The feature that sets this site apart is a lysine on a helix near the end of the target's chain, a positive charge with an asparagine, a glutamate and a leucine close by on the same helix. The target is a BrnT family toxin from Verrucomicrobiota; BrnT proteins are the toxin halves of bacterial toxin-antitoxin pairs. The binder is a nanobody. Nothing here has been tested at the bench: structures and outcomes alike are computed predictions.

Target sequence: MEFDWINSPAGLGDLTPREVEETFEDPFSIRLLPELDDSSDARYFILGRAVSGKLLFTVFWTDGKRYRIIQSRVMTEAEAGFYERKNAELNN

Starting nanobody sequence: QVQLVETGGGLVQPGGSLRLSCTASGFTFSIFFMTWYRQAPGKQRELVAVITSDGNITNYTDSVRGRFTISRDNTKNMVYLQMNSLKPEDTAVYYCNVFGRESWGQGTQVTVSS

In silico complex, binder last:
């Protein structure tokens, strides 16, 4: 998994590139695709937990091998609730 | 356009086996966690199994653990569910989906009956 930080998000605040990359290693991450297919810009979303415990929402592009991060931020309450609810479906 | 097409369902006797297949197209399949859900008549749809994008981590609901195996082939954009030791309680429509996605295909019917 290779990351391309060409367009580092302005206003990322205290988030680091490594924290964002960590969310892709989260085995409970939720990777979402847009319902619209009217764009050649394949923007995907990931809800994931960094090692620190931060819950991040990230917009990215990928060809399956390389990843370009477009935007990343802390999840909203609604996003965090969705993340936790979906992961509770299979928790053992 | 995202398409997920389930096949391989059918009628089988208790103790039998079936292998379900899911063909994916219209998105970068290899980066998504994939799931199987099932819905029995009069019941809510339930998550059955999940597999990570590289296929190295799997998890299952307790009622199927040890009997069902989820797998994937990223070169063919396929997800599979091997179902062994089938029970009447496994009777349902089975759906393939991306983990977290709430849009559903037609599914494939599995009926376990003597």
């Amino acid at each position: 998994m290779e990351f391309d930080w060409i367009n580092s998000p302005a206003g990322l605040g205290d988030l680091t590139p490594r924290e964002v990359e960590e969310t892709f290693e989260d085995p409970f991450s939720i990777r979402l695709l847009p319902e619209l297919d009217d764009s050649s810009d394949a923007r995907y979303f990931i809800l994931g937990r960094a090692v620190s415990g931060k819950l991040l929402f990230t917009v990215f592009w990928t060809d399956g091998k390389r990843y370009r991060i477009i935007q990343s931020r802390v999840m909203t309450e609604a996003e965090a609730g969705f993340y936790e609810r979906k992961n509770a479906e299979l928790n053992n | 356009q995202v398409q997920l097409v389930e096949t391989g369902g059918g009628l089988v006797q208790p103790g039998g086996s079936l292998r379900l297949s899911c063909t994916a197209s219209g998105f970068t399949f290899s980066i998504f966690f994939m799931t199987w859900y099932r819905q029995a008549p009069g019941k809510q749809r339930e998550l059955v199994a999940v597999i990570t994008s590289d296929g190295n981590i799997t998890n299952y609901t307790d009622s199927v653990r040890g009997r069902f195996t989820i797998s994937r082939d990223n070169t063919k954009n396929m997800v599979y569910l091997q179902m062994n030791s089938l029970k009447p309680e496994d009777t349902a429509v089975y759906y393939c989906n991306v983990f977290g996605r709430e849009s559903w295909g037609q599914g494939t019917q599995v009926t376990v009956s003597s």

Residues are numbered sequentially along each chain, not by an antibody scheme. The lysine is the target's Lys86, with Asn87, Glu89 and Leu90 as its neighbors. Beside the helix runs a strand, Ile30 to Leu32, that continues into Leu33. A loop, Pro27 to Ser29, lies at one side of the site, and Tyr44, Phe60, Thr62 and Gly64 form another patch.

In the starting model, the nanobody's CDR1 covers much of this surface. Ile31 makes a backbone hydrogen bond to the target's Arg31 and rests against Tyr44, Phe60, Thr62 and Gly64. Phe32 lies along the strand, and Phe33 touches Pro27 and Arg31. From CDR3, Phe99 reaches Ile30 and Lys86. Framework residue Tyr37 hydrogen-bonds to Lys86 and Glu89, while Leu47 touches Glu89 and Leu90.

The first step makes two changes, I31F and S53W. Ile31 holds the contacts just described; Ser53, in CDR2, only grazes the target's Arg31. The pair is strongly disfavored by the calculation, so the starting design remains the running best. The model cannot settle on a placement for either new side chain. Both are bulkier than what they replace, so crowding is a plausible cause.

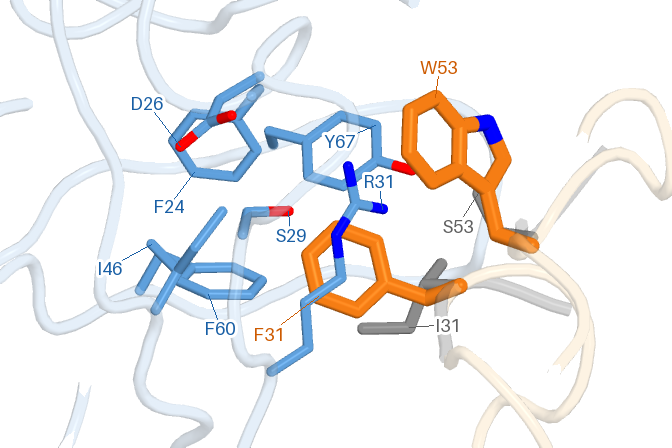
Close-up of I31F and S53W near the target's Arg31, Phe60 and Tyr67, with the old side chains gray, the new ones orange and the target's residues blue. Each close-up shows one of several predicted models, with close polar atoms joined by dashes; the text goes by what most predictions agree on, which may be fewer bonds.

The next step changes three CDR1 residues: F27A, I31P and F32K. Phe27 sits against the target's Leu33, Ile31 is as before, and Phe32 touches Arg31, Leu32, Leu33 and Tyr44. Together the changes are expected to reduce affinity greatly, and none is kept. No reliable docked arrangement emerges. One likely contributor is Lys32, which would bring a positive charge close to the target's Arg31.

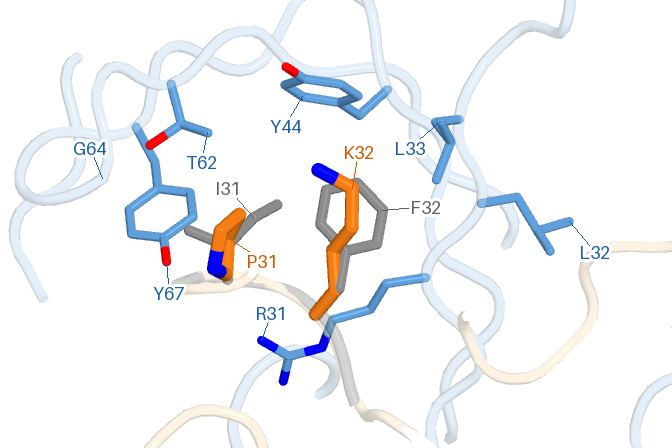
Close-up of I31P and F32K, with the variant laid onto the earlier design's pose, beside the target's Arg31, Leu33, Tyr44 and Thr62.

Another trio follows: T28L, I31S and T52Y. Thr28 hydrogen-bonds to the target's Tyr44 through both backbone and side chain, Ile31 keeps its central place, and Thr52 lightly touches Pro27. Predicted binding is much weaker, and the starting design still stands. Again the interface cannot be modelled with confidence. Serine is smaller and more polar than isoleucine, so it probably suits the patch around Phe60 less well, though the other two changes may share the blame.

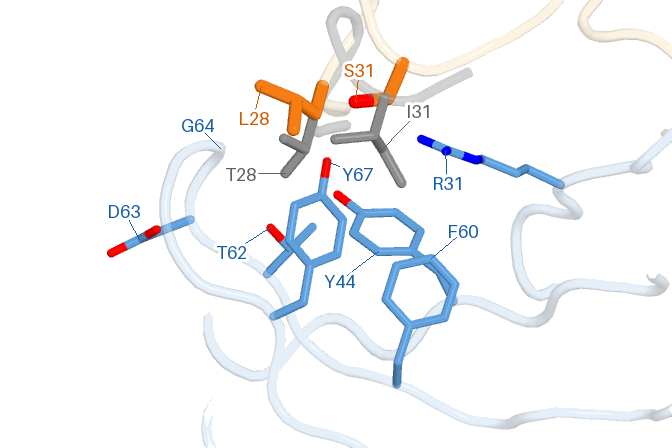
Close-up of I31S and T28L beside the target's Arg31, Tyr44, Phe60 and Thr62.

Now F33N and F99Y are made together. Phe33 rests on the target's Pro27 and Arg31; Phe99 touches Ile30 and Lys86. This pair brings a predicted gain, and both changes carry forward into the running best. Asn33 hydrogen-bonds to the backbone of Pro27 and Ser29. Tyr99 hydrogen-bonds to Asn87 and to the backbone of Lys86 and Asn87, and also reaches Phe28, Ser29 and Leu90. The likely reason is that both new side chains can form hydrogen bonds that phenylalanine cannot, but the step does not show which one matters more.

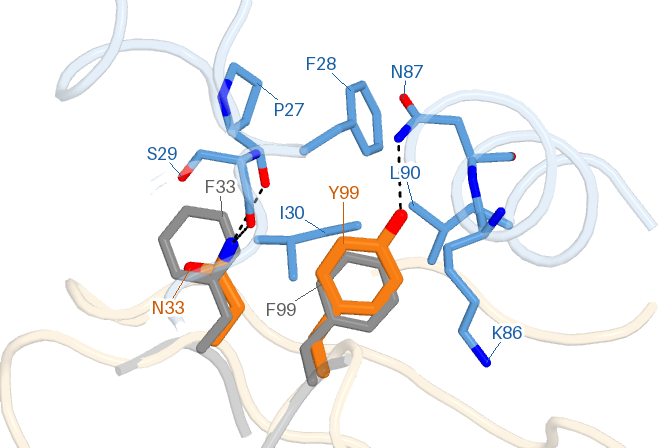
Close-up of F99Y and F33N beside the target's Pro27, Ser29, Lys86 and Asn87.

The following step combines Y99F with G100N. Tyr99 has the network just described, and Gly100 skims Ile30, Phe82 and Lys86. The calculation disfavors the pair by a wide margin, so Tyr99 and Gly100 stay. Phe99 keeps only Lys86, while Asn100 settles against Phe82. Elsewhere, Tyr37 loses its hydrogen bond to Glu89 and Leu47 its contact with Leu90. Phenylalanine lacks tyrosine's hydroxyl, which probably accounts for the lost hydrogen bonds at 99; how much of the drop belongs to Asn100 is unclear.

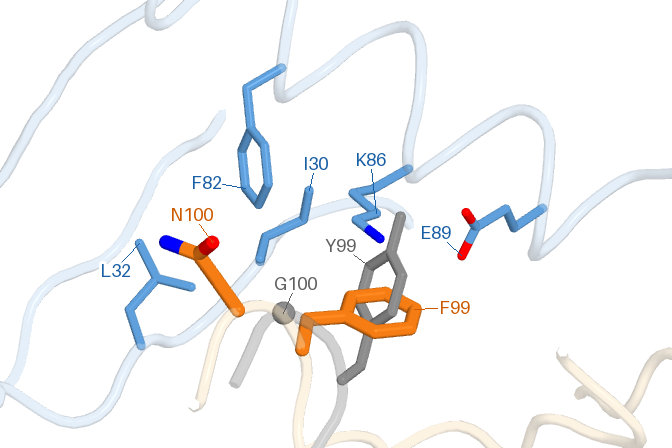
Close-up of Y99F and G100N, with the old binder laid onto the new pose, beside the target's Ile30, Phe82, Lys86 and Glu89.

V98D and G100L come next. Val98 brushes the target's Arg31 and Leu33, and Gly100 has the same light contacts as before. Together they are predicted to diminish binding sharply, and the running best is unchanged. Neither new side chain gets a trustworthy position, so the contacts do not explain the result. Leucine's added bulk in place of glycine is one possibility.

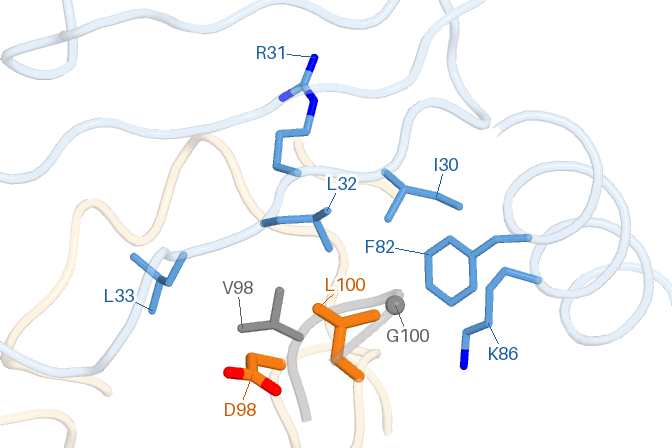
Close-up of G100L and V98D beside the target's Arg31, Leu33, Phe82 and Lys86.

Three changes arrive at once: I31V, V98M and G100E. In the running best, Ile31 keeps its backbone hydrogen bond to Arg31 and lies on Phe60 and Thr62; Val98 and Gly100 touch the target only lightly. The outcome is a large predicted loss, and all three are dropped. Glu100 gains a salt bridge with Lys86 and touches Leu32 and Phe82. Val31 holds its hydrogen bond and Phe60 but loses Thr62, and Met98 finds no lasting partner. Val2 and Phe27 leave Leu33, and Tyr37 loses Glu89. The new charge pair evidently does not make up for the rest in the model.

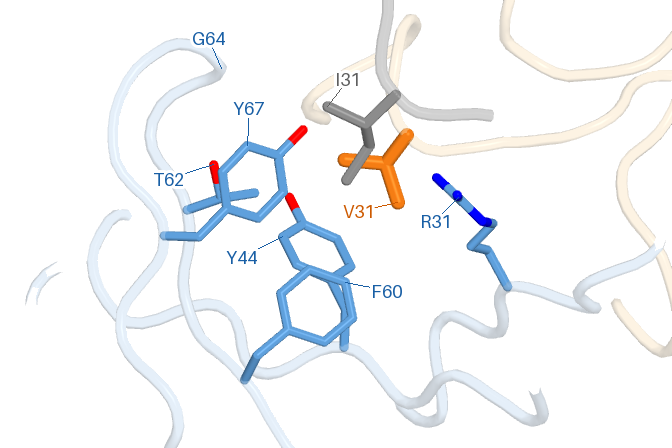
Close-up of I31V beside the target's Arg31, Tyr44, Phe60 and Thr62.

Position 31 changes again in I31F, this time with G100I. Ile31 still sits on Phe60 and Thr62, and Gly100 still skims the helix and strand. Predicted binding is far weaker, and neither change is adopted. The model offers no dependable contacts for either residue. Both replacements are larger than the originals, so a lack of room is a reasonable guess, but the step cannot separate them.

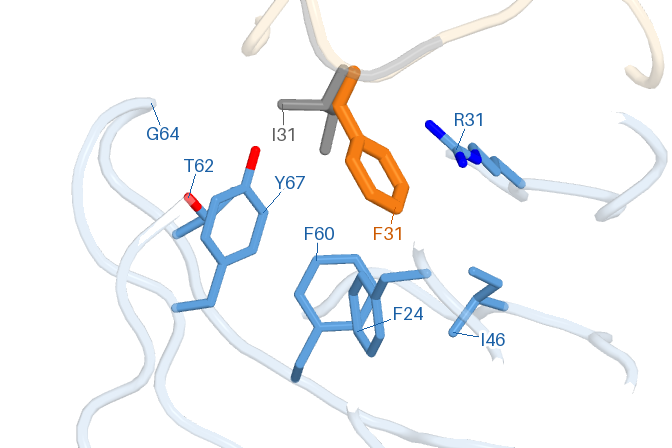
Close-up of I31F beside the target's Arg31, Phe60, Thr62 and Tyr67.

I31V returns alongside N33S. Ile31 is as before, and Asn33 hydrogen-bonds to the backbone of Pro27 and Ser29. The pair is expected to reduce affinity, a plain loss rather than a drastic one, and the running best holds. Val31 keeps Arg31 and Phe60 but gives up Thr62. Ser33 makes no lasting contact, and Tyr99 loses Phe28, although Thr28 regains its backbone hydrogen bond to Tyr44. Serine's shorter side chain probably cannot reach what asparagine reaches.

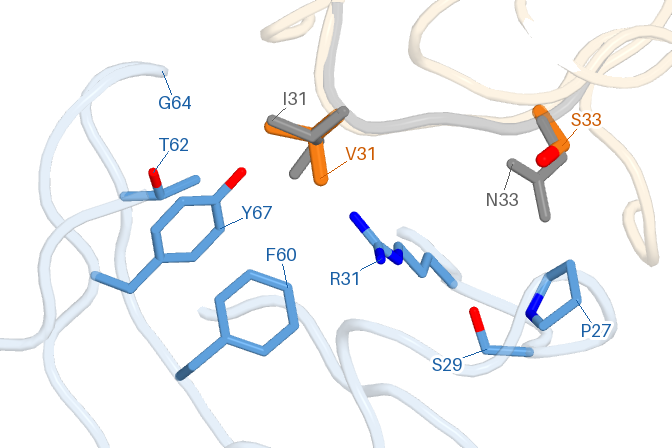
Close-up of I31V and N33S beside the target's Pro27, Ser29, Arg31 and Thr62.

Two neighboring residues change next, I31Y and F32W. Ile31 lies on Phe60 and Thr62; Phe32 touches Arg31, Leu33 and Tyr44. The calculation disfavors this pair strongly, and both original residues remain. Tyr31 keeps the backbone hydrogen bond to Arg31 but loses Phe60 and Thr62. Trp32 retains its partners and adds Leu32, while Thr28 loses its hydrogen bond to Tyr44. The larger, more polar tyrosine seems a poor substitute for isoleucine here, though tryptophan cannot be cleared.

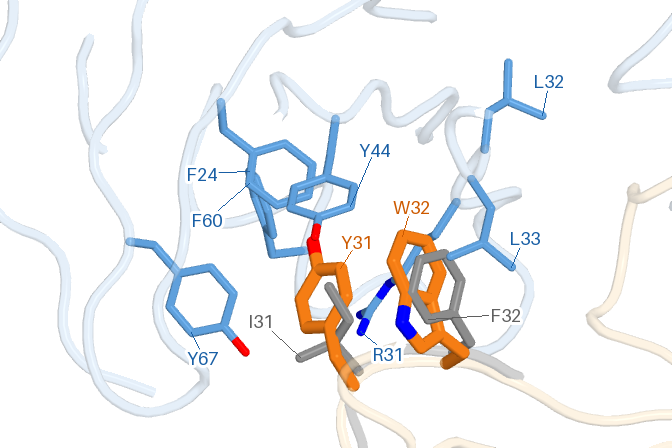
Close-up of I31Y and F32W beside the target's Arg31, Leu33, Tyr44 and Phe60.

I31Y then appears with Y99M. Ile31 has its usual contacts, and Tyr99 its hydrogen bonds around Lys86 and Asn87. A steep predicted loss follows, and nothing is carried forward. The model finds no convincing fit. Methionine has no hydroxyl with which to replace tyrosine's hydrogen bonds, which may be part of the problem.

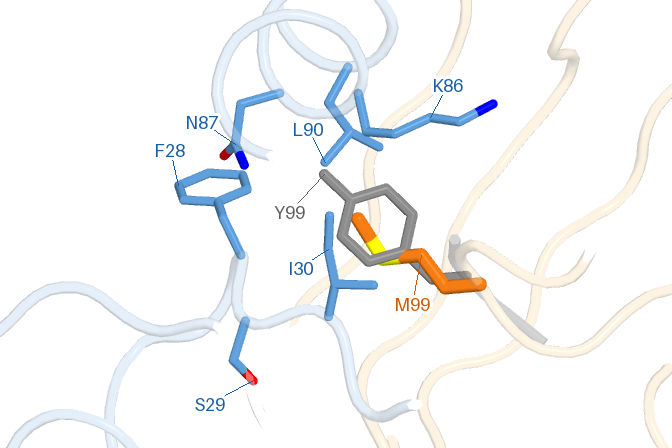
Close-up of Y99M beside the target's Ser29, Ile30, Lys86 and Asn87.

The helix-facing loop changes again with Y99W and G100K. Tyr99 and Gly100 start from the contacts already given. Together the changes are predicted to weaken binding greatly, so the running best stays put. Trp99 keeps only Leu90, and Lys100 merely brushes Phe82. Thr28 regains contacts with Tyr44, but Tyr37 loses Glu89 and Leu47 loses Leu90. Tryptophan is aromatic but has no hydroxyl, and tyrosine's hydrogen bonds are not recovered; a lysine placed near the target's Lys86 may also be unwelcome.

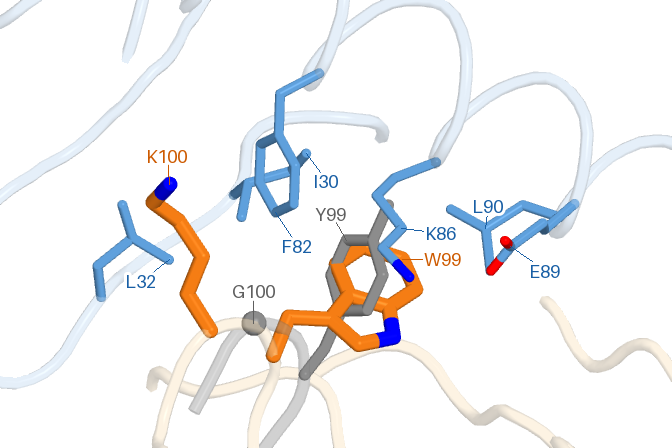
Close-up of Y99W and G100K, with the old binder laid onto the new pose, beside the target's Phe82, Lys86, Glu89 and Leu90.

T28L and S30R alter the start of CDR1. Thr28 hydrogen-bonds to the target's Tyr44, while Ser30 barely meets Gly64. The pair is favored by the calculation, and both changes join the running best. Leu28 now lies against Asp63, and Arg30 makes fuller contact with Gly64. Arginine's greater length probably helps it reach the target, but these modest contacts do not clearly explain the gain or divide it between the two changes.

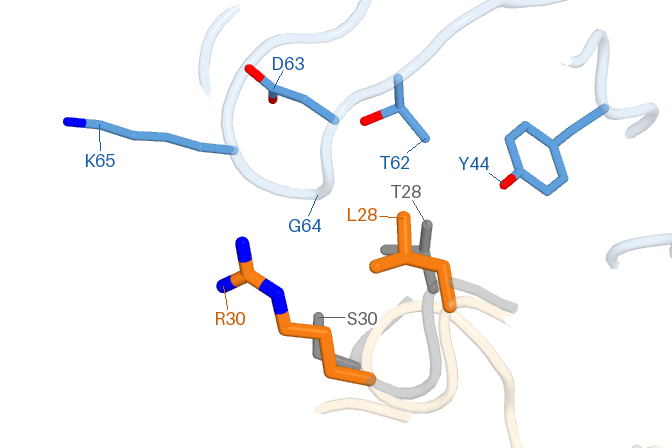
Close-up of T28L and S30R beside the target's Tyr44, Asp63 and Gly64.

The next step takes residue 30 back to serine with R30S and adds F32K. Arg30 rests on Gly64; Phe32 touches Arg31, Leu33 and Tyr44. Predicted binding falls heavily, and Arg30 and Phe32 are retained. Ser30 has no stable contact. Lys32 hydrogen-bonds to the backbone of Arg31 and Leu32 but loses Leu33 and Tyr44. Trading an aromatic ring for a charged chain beside Arg31 is the likelier weakness, though R30S could contribute.

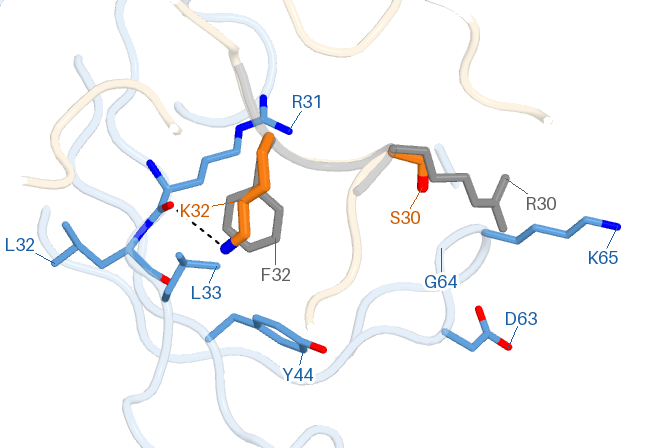
Close-up of F32K and R30S beside the target's Arg31, Leu33, Tyr44 and Gly64.

Three changes now come together: R30K, S53N and I57F. Arg30 lies on Gly64, Ser53 grazes Arg31, and Ile57, in CDR2, rests on Pro27. This set is predicted to boost binding, and all three enter the running best. Lys30 keeps Gly64 and Asn53 still only grazes Arg31, while Phe57 touches Phe28 as well as Pro27. Ile31 regains Thr62, but Asn33 loses its hydrogen bond to Pro27. The broader aromatic contact at 57 is a plausible source of the gain, not an isolated one.

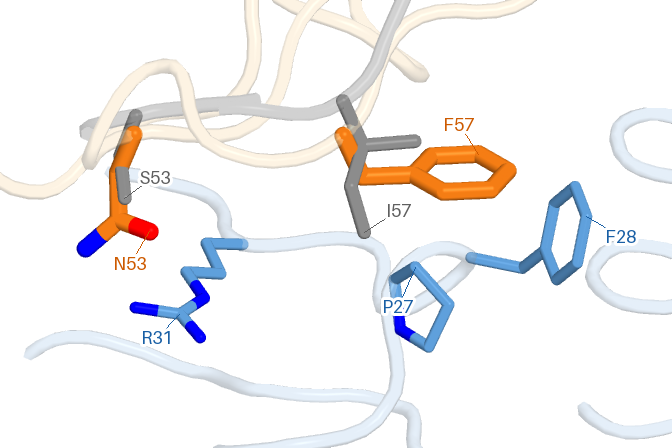
Close-up of I57F and S53N beside the target's Pro27, Phe28 and Arg31.

G100L is paired with E102K. Gly100 skims Ile30, Leu32, Phe82 and Lys86; Glu102 forms a salt bridge with Lys86. The predicted loss is large, and neither change is kept. Leu100 makes firmer contact with Leu32, Phe82 and Lys86, but Lys102 makes only a backbone hydrogen bond to Glu35. Ile31 leaves Tyr44 and Thr62, and Tyr37 loses Glu89. Replacing a negative charge with a positive one opposite Lys86 is a likely cause, with Leu100 a possible accomplice.

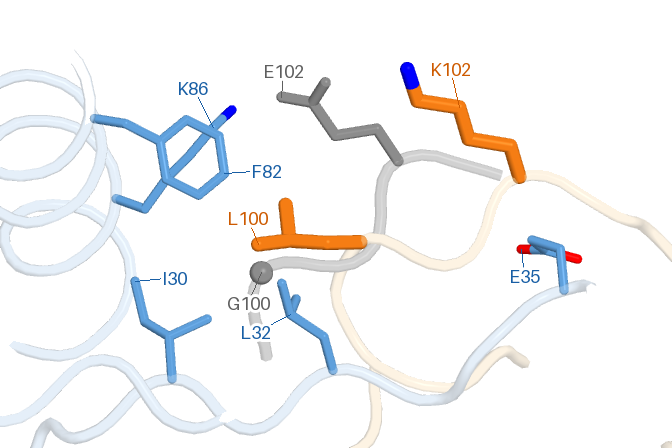
Close-up of G100L and E102K beside the target's Leu32, Glu35, Phe82 and Lys86.

K30A and F32Y are tried together. Lys30 lies on Gly64, and Phe32 spans Arg31, Leu32, Leu33 and Tyr44. Predicted affinity is essentially unchanged, so the running best is left as it is. Ala30 has no lasting contact, while Tyr32 keeps all of its predecessor's partners and adds a hydrogen bond to the backbone of Leu32. A small loss and a small gain may cancel, or neither may matter much.

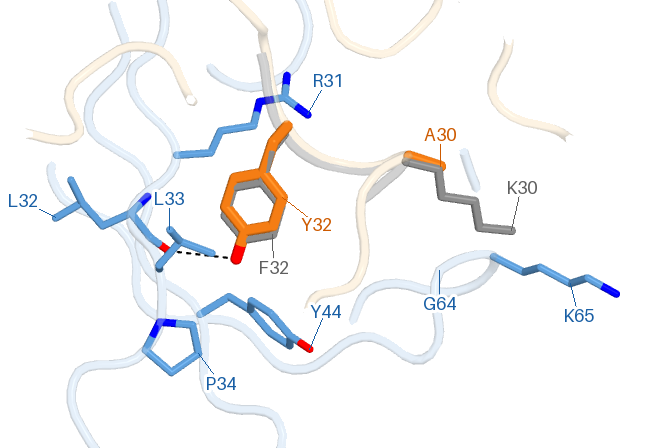
Close-up of F32Y and K30A beside the target's Arg31, Leu32, Tyr44 and Gly64.

The run ends there. The best design overall is the one reached with R30K, S53N and I57F, which also carries F33N, F99Y and T28L. Its interface is modelled with confidence, and its predicted binding is far stronger than the starting design's.

Final nanobody sequence: QVQLVETGGGLVQPGGSLRLSCTASGFLFKIFNMTWYRQAPGKQRELVAVITNDGNFTNYTDSVRGRFTISRDNTKNMVYLQMNSLKPEDTAVYYCNVYGRESWGQGTQVTVSS

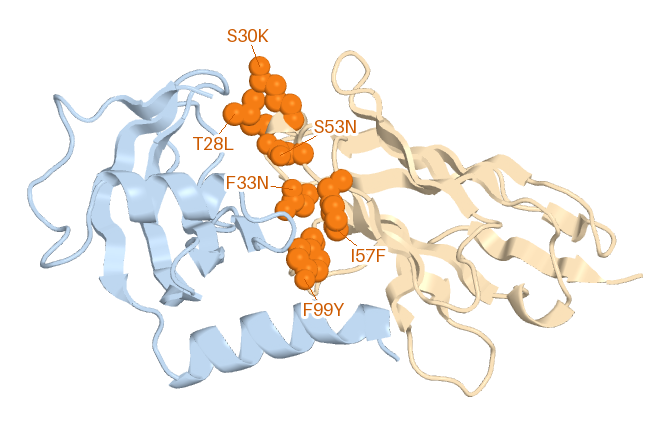
The whole final complex, with the target pale blue, the binder pale orange and the side chains that differ from the start shown as orange spheres.

What this target seems to want, so far as the predictions go, is a nanobody that meets both the Lys86 helix and the strand beside it. At 99 they favor tyrosine, whose hydroxyl suits the hydrogen-bonding surface around Lys86 and Asn87; phenylalanine, methionine and tryptophan all fare badly there, though always with a partner change. Glu102 offers Lys86 an opposite charge, and reversing it looks unwise, on the strength of one paired test.

At 31 the predictions favor isoleucine, a mid-sized greasy side chain against Phe60 and Thr62. Every replacement tried, whether smaller, larger or more polar, belongs to a losing set. Position 32 wants an aromatic ring: phenylalanine works and tyrosine looks tolerable, while both sets containing lysine lose heavily. Tryptophan remains unresolved. Asparagine suits 33, where it hydrogen-bonds to Ser29, and phenylalanine at 57 fits beside Pro27 and Phe28.

Gly100 is best left alone. Polar, charged and greasy replacements all appear in strongly disfavored sets, even when they gain contacts, although none is tested by itself. Tyr37 and Leu47 deserve protection too, since their contacts with Glu89 and Leu90 slip in several of the poorer models. Positions 28 and 30 are less clear: T28L appears in both a losing and a winning set, and removing Lys30's side chain alongside F32Y costs nothing overall. The broad caution is to avoid bulk at 31 and 100, positive charge facing Arg31 or Lys86, and the assumption that one new contact will pay for several lost ones.